A minibinder against a mycobacterial heme-binding protein

The starting design is a 92-residue minibinder that lays its first three helices against a largely helical face of its target, a heme-binding protein from an unclassified Mycobacterium. Nothing here is measured in a lab: structures and outcomes alike are computed predictions.

Target sequence: MMAGAVVLGGGAAAAQPPAPPPPAPPNCSPADWAGVRAGVAAAVSAYLYTHPPVNDFFATLKGQSREEMRPQVQQYMDANPQVRSELEAIRKPATDFLDRCR

Starting design: SDILDDVEDAQKGNFALVRGFVRYLAQPGVVPTLRMIEDAVVKLFGADPELREELIRLLRQFIERREGDERYREQVEIARAILARLEEIRAQ

A model of the two together, with the target as the first chain:
């Protein structure tokens, strides 16, 4: 309970500065990456569940190689810019992790 | 990560996805996307009693750990909203 107050009583938290948003200090371990991926997967699952045309599109790719799928995904996202924008936003923690951790 | 990797991972077991969602709550910068998918999360995980109970348990833990922490104020607000909706489903 008082751990947050002790931190706030330290020099960095004095006078109620804006709390820094997460992220935590950079941690780029494999476990950190696995956690980021698990979270994005869950959010993507929720998105697909409530966007049947997008879910159906990805279902049509089943059985193809990744090299065959990628141009179709690019074409779909080009044709559906709102979907592209929403999925990019959902996946941002993963892209931010890669930018931060190389 | 590639969107195809994320779509593939999204097809994994539902208990892993429930635990993954709580990890997503803790990520920086996710509040707008959490608000966008909030209803979907309730629908996806709320129908199956076992998934619903696991998510309720994890949300209570998240809230307990992070309430009072200004860095997580909005994520805690969203977690409370989801929890309330799941508890409403349980009562039906």
């Amino acid at each position: 309970m008082m751990a947050g107050a002790v931190v706030l009583g330290g020099g960095a938290a004095a006078a109620q500065p804006p709390a820094p948003p997460p992220p935590a200090p950079p941690n780029c371990s494999p476990a950190d990456w696995a956690g980021v991926r698990a979270g994005v997967a869950a959010a993507v699952s929720a998105y697909l569940y409530t966007h049947p045309p997008v879910n159906d599109f990805f279902a049509t790719l089943k059985g193809q190689s990744r090299e065959e799928m990628r141009p179709q995904v690019q074409q779909y996202m080009d044709a559906n810019p709102q979907v592209r924008s929403e999925l990019e936003a959902i996946r941002k923690p993963a892209t931010d992790f890669l930018d931060r951790c190389r | 990560s590639d969107i195809l990797d994320d779509v593939e991972d999204a097809q994994k077991g539902n208990f892993a996805l429930v635990r993954g969602f709580v990890r997503y709550l803790a990520q920086p910068g996710v509040v707008p996307t959490l608000r966008m998918i909030e209803d979907a999360v309730v629908k996806l995980f709320g129908a199956d009693p076992e998934l619903r109970e696991e998510l309720i348990r994890l949300l209570r833990q998240f809230i307990e750990r992070r309430e009072g922490d200004e860095r997580y104020r909005e994520q805690v607000e969203i977690a409370r909203a989801i929890l309330a909706r799941l508890e409403e489903i349980r009562a039906q």

In the binder's first helix, I3, L4 and V7 gather around target F58, while nearby acidic residues pair with target R37, R66, R70 and R91. L17 and Y24 in the second helix rest on the target's alanine-rich helix, and the third helix reaches from target I90 to Y49. Substitutions always refer to the binder, and each variant is built on the incumbent, the best design so far.

Binder S1 touches target W33 and R91, E8 pairs with target R66, and I37 rests on target A43 and A46. Does S1->D + E8->L + I37->A compromise binding? Yes, the prediction is far worse. The variant cannot be placed reliably on the target, so there are no contacts to explain the loss.

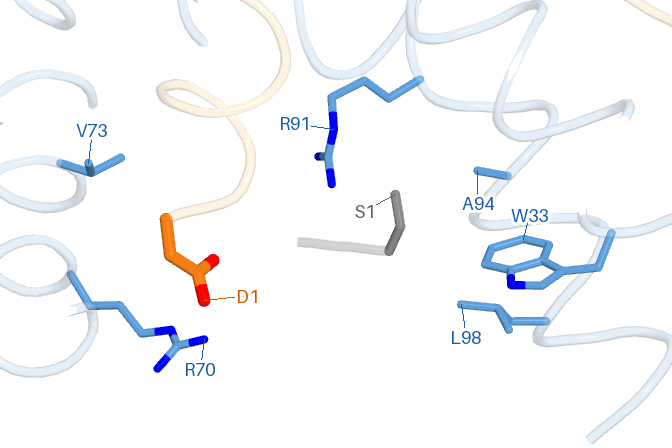
S1->D is overlaid on the earlier pose near target W33 and R91, with the old side chain gray, the new one orange and target residues blue. Dashes in these pictures mark polar contacts in a single prediction; a bond that most other predictions lack is treated as absent in the text.

Binder L44 lies against target S45, A46 and Y49. Does L44->K improve recognition of the target? Yes, predicted recognition improves, and this becomes the incumbent. The lysine still touches target S45 and Y49 and hydrogen-bonds to the serine. A long carbon stem with a polar tip may suit this partly polar patch.

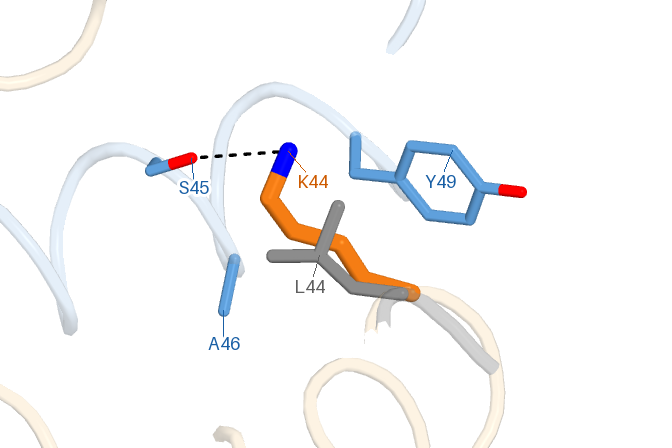
L44->K is shown with target S45, A46 and Y49.

Binder S1 meets target W33 and R91, V7 nestles against target L48 and F58, and V41 grazes target A46. Would S1->L + V7->K + V41->M bind any differently from the incumbent? Yes, far more weakly in the prediction, so it is dropped. M41 settles on target A46, but L1 loses target W33 and the backbone hydrogen bond to target R91, and K7 loses target L48. Placing a charge in a hydrophobic patch is one plausible cost.

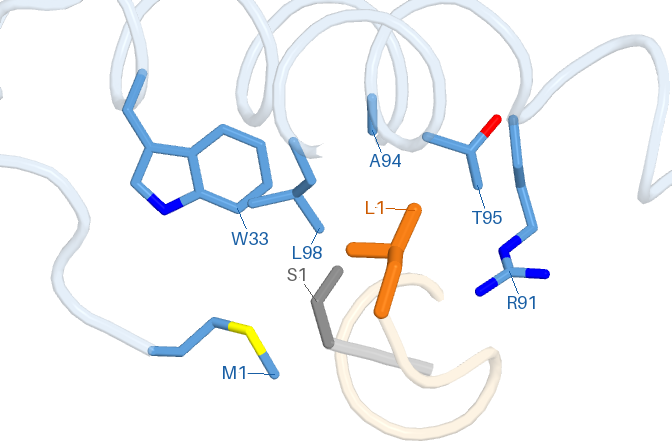
S1->L is shown with target W33 and R91.

Binder Q11 has no steady partner on the target, and R23 rests on target G35. What is the effect of Q11->R + R23->H on predicted binding? Positive, and both carry forward. H23 keeps the same partner and R11 finds none, so the contacts leave the gain unexplained.

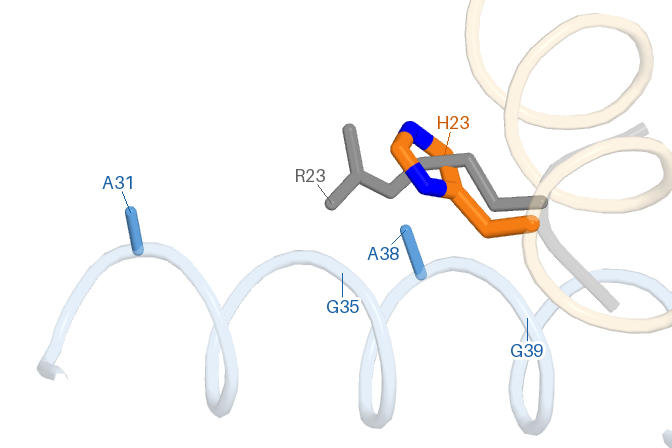
R23->H is shown with target G35, A38 and G39.

Binder D2 pairs with target R66 and R70, D9 pairs with target R37, and L17 covers target A41, A42 and S45. Is binding compromised by D2->R + D9->E + L17->V? Yes, computed binding falls sharply, and the incumbent stays. Those salt bridges vanish: R2 turns to target L98 and E9 to target A41, while V17 keeps only target A42. Repulsion between R2 and the target's arginines probably contributes.

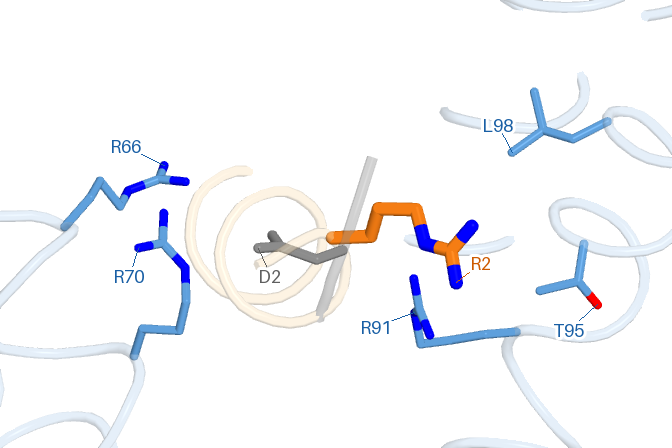
D2->R is shown with target R66, R70 and L98.

Binder D9 pairs with target R37, T33 hydrogen-bonds to the backbone of target A89, and A40 faces target A46 and T50. Does D9->E + T33->I + A40->V confer better recognition? No, modelled recognition is far worse, and none is kept. V40 adds target Y49, but I33 cannot make threonine's hydrogen bond, and E9 again loses the salt bridge. Position 9 may need aspartate's length as well as its charge, though the substitution is never tested alone.

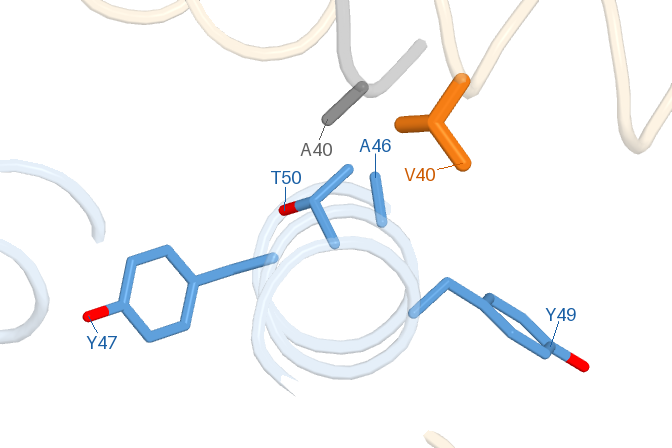
A40->V is shown with target A46, Y49 and T50.

Binder D2 pairs with target R66 and R70, L4 sits among target F58, R66, M69 and V73, and M36 leans on target E86 and I90. Would D2->W + L4->Q + M36->R change binding? Yes, it is predicted to be much weaker, and the incumbent stands. R36 gains a salt bridge to target E86, but W2 merely lies against the arginines, and Q4 loses target F58 and R66. The new charge pair probably cannot repay those losses.

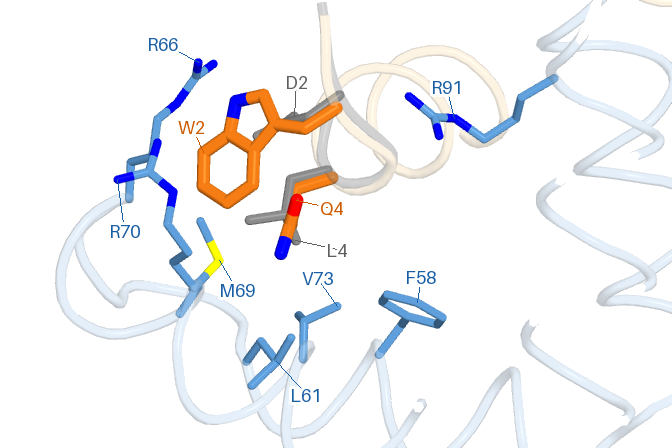
L4->Q + D2->W is shown with target F58, R66, M69 and R70.

Binder L4 occupies the patch by target F58, G20 skims target A38, G39 and A42, and Q27 touches target P93. What does L4->V + G20->F + Q27->F do to binding? The computed effect is strongly negative, so the variant is discarded. F20 meets target A38 and F27 adds target V36 and G39, but both V4 and binder I3 lose target F58. Added bulk, a shorter side chain at position 4, or both may unseat the first helix.

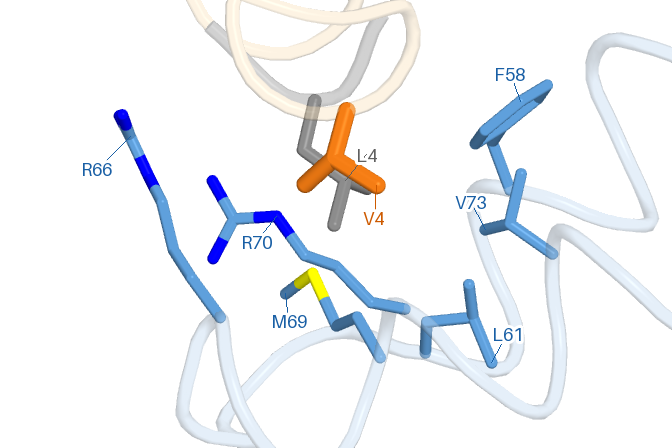
L4->V is shown with target F58, M69 and V73.

Binder F15 makes no lasting target contact. Does F15->L compromise binding? Yes, predicted binding weakens, and F15 stays. Leucine also has no steady partner, yet contacts slip elsewhere, including binder Y24 against target I90. The phenylalanine may help hold the binder's helices in place.

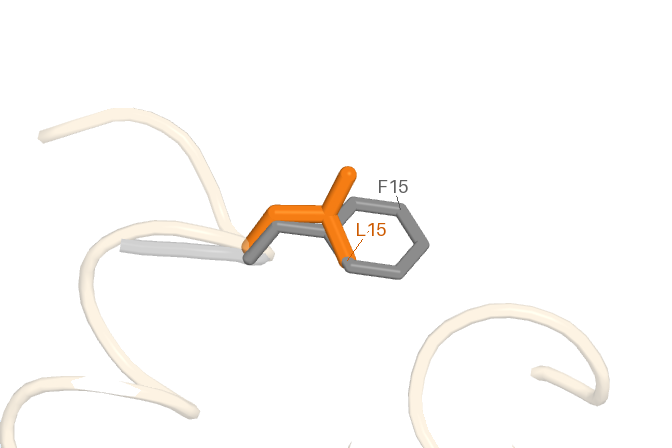
F15->L is shown with no target residue close enough to draw.

Binder E8 now only brushes target R66, while D9 pairs with target R37. Does E8->I + D9->P improve recognition? No, it is expected to worsen greatly, and neither is kept. Both new residues only graze the target, the salt bridge is gone, and binder I3 loses target F58. Proline, lacking a backbone NH, may also distort the helix.

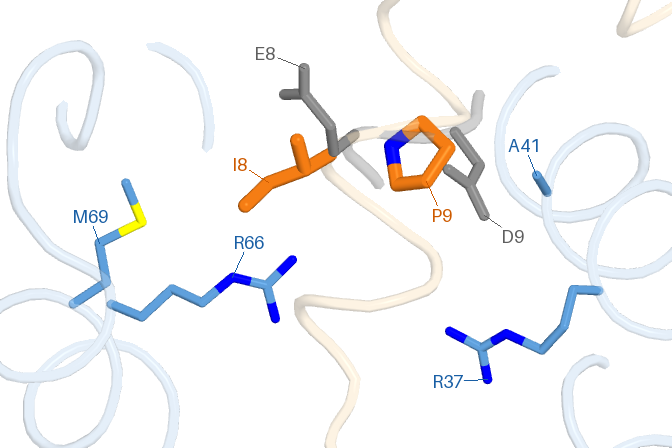
D9->P + E8->I is shown with target R37, A41, R66 and M69.

Binder S1 contacts target W33 and R91, V41 just reaches target A46, and K43 lies on target Y49 and T50. Would S1->D + V41->I + K43->R bind differently? Yes, more weakly as modelled, leaving the incumbent in place. I41 sits against target A46, but D1 gives up the backbone hydrogen bond to target R91, and R43 loses target Y49. Either loss could contribute.

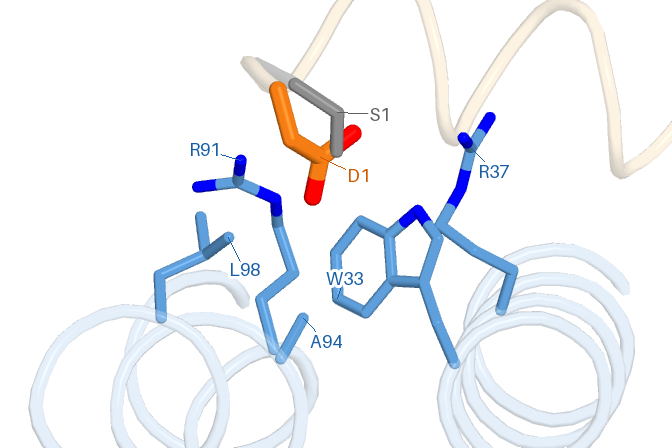
S1->D is shown with target W33, R37 and R91.

Binder E8 brushes target R66, H23 rests on target G35, and M36 spans target E86 and I90. What is the effect of E8->H + H23->V + M36->L? Strongly negative in the prediction, so none carries forward. H8 and V23 keep the same partners, whereas L36 loses target I90. Methionine's reach may matter, but the contacts hardly explain so large a fall.

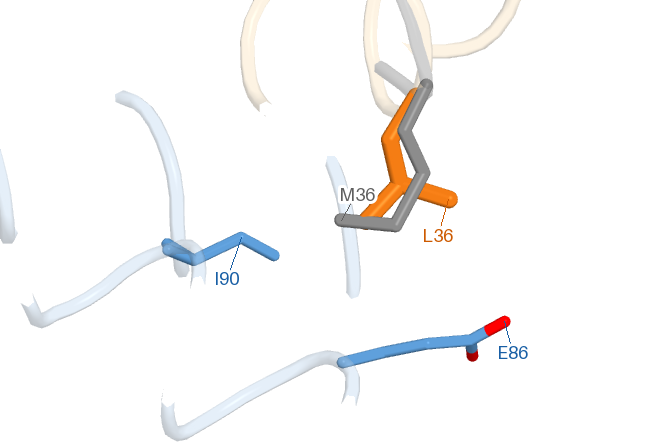
M36->L is shown with target E86 and I90.

Binder G13, P32 and Y72 have no consistent target contact in the incumbent. Does G13->N + P32->A + Y72->L compromise binding? It doesn't; predicted binding strengthens, making this the incumbent. None of the replacements engages the target steadily, so the benefit is probably indirect, perhaps through the binder's loops or the start of its third helix.

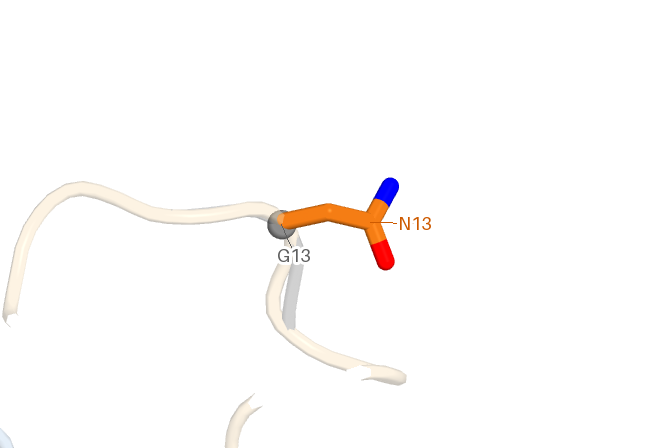
G13->N is shown with no target residue near enough to include.

Binder L4 and V7 flank target F58, V7 also meets target L48, and L17 covers target A41, A42 and S45. Does L4->W + V7->A + L17->I confer improved recognition? No, computed recognition worsens, and the incumbent remains. W4 gains target L61 but loses target R66 and V73, A7 loses target L48, and I17 loses target S45. Shape seems to matter along with hydrophobicity.

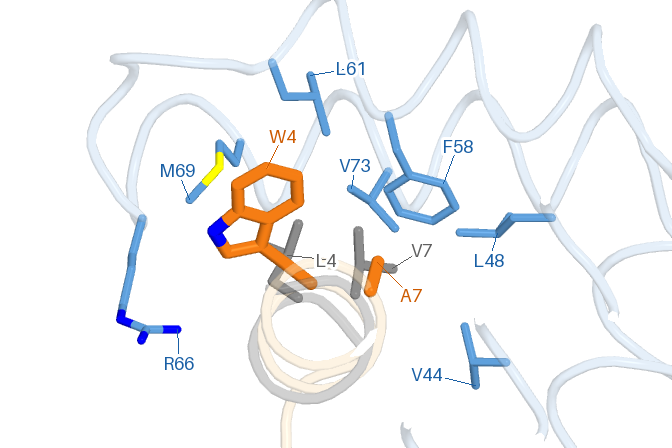
L4->W + V7->A is shown with target L48, F58, L61 and V73.

Binder N14, V18 and L51 lack regular partners on the target. Would N14->G + V18->A + L51->E bind any differently? Yes, more strongly by prediction, and all are carried forward. The new residues also lack such partners. Binder A10 gains a backbone hydrogen bond to target S45 as binder K44 loses its bond to that serine, an exchange that does not clearly explain the gain.

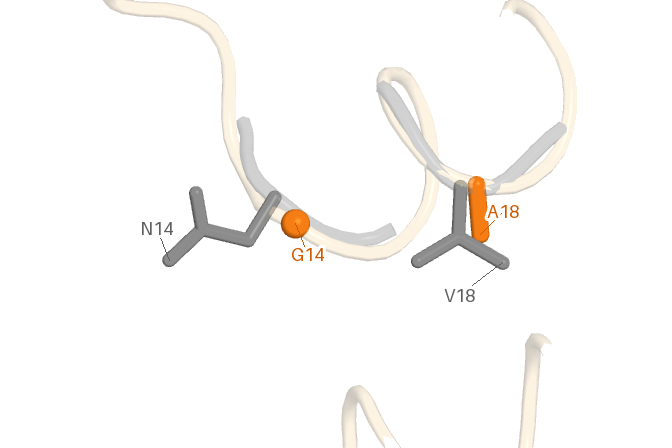
N14->G + V18->A is shown with no target residue in drawing range.

Binder A40 sits against target A46 and T50. What is the predicted effect of A40->K on binding? Neutral, so alanine stays. The lysine extends to target Y47 and H51, but binder K43 loses target Y49 and binder A10 loses its hydrogen bond. The gains and losses may cancel.

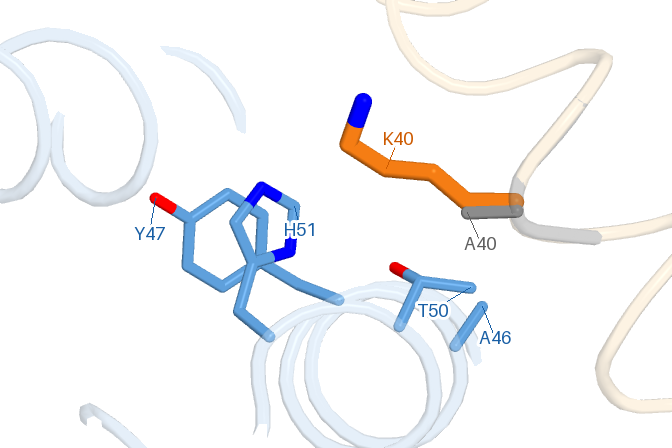
A40->K is shown with target A46, Y47, T50 and H51.

The best design overall carries Q11->R + G13->N + N14->G + V18->A + R23->H + P32->A + L44->K + L51->E + Y72->L. It is predicted to bind far better than the start, with a confidently modelled interface.

Final design: SDILDDVEDARKNGFALARGFVHYLAQPGVVATLRMIEDAVVKKFGADPEEREELIRLLRQFIERREGDERLREQVEIARAILARLEEIRAQ

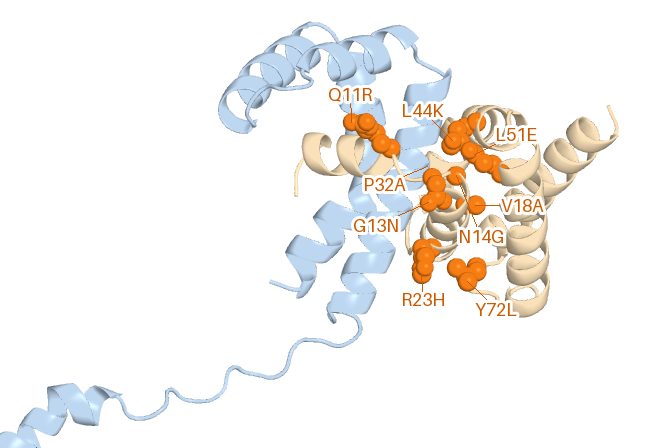
The whole final complex shows the target in pale blue and the binder in pale orange, with side chains that differ from the start as orange spheres.

For this target, the predictions favor hydrophobic side chains of fitting size at binder I3, L4 and V7, clustered on target F58. Around them, aspartates at binder positions 2, 5, 6 and 9 answer target R37, R66, R70 and R91. Binder L17 and Y24 cover the target's alanine-rich helix, while binder T33, M36 and I37 surround target I90. Single substitutions support lysine over leucine at binder position 44 and phenylalanine over leucine at 15, and position 40 accepts alanine or lysine. Positions away from the interface also deserve attention, since changes there move the predictions in both directions.

The predictions disfavor variants that replace binder S1, D2 or D9, put polar side chains at 4 or 7, or reshape L4, V7, L17 or M36. Those substitutions come in groups, so each warning is tentative, but together they favor preserving the first helix's hydrophobic cluster and salt bridges over trading them for new contacts.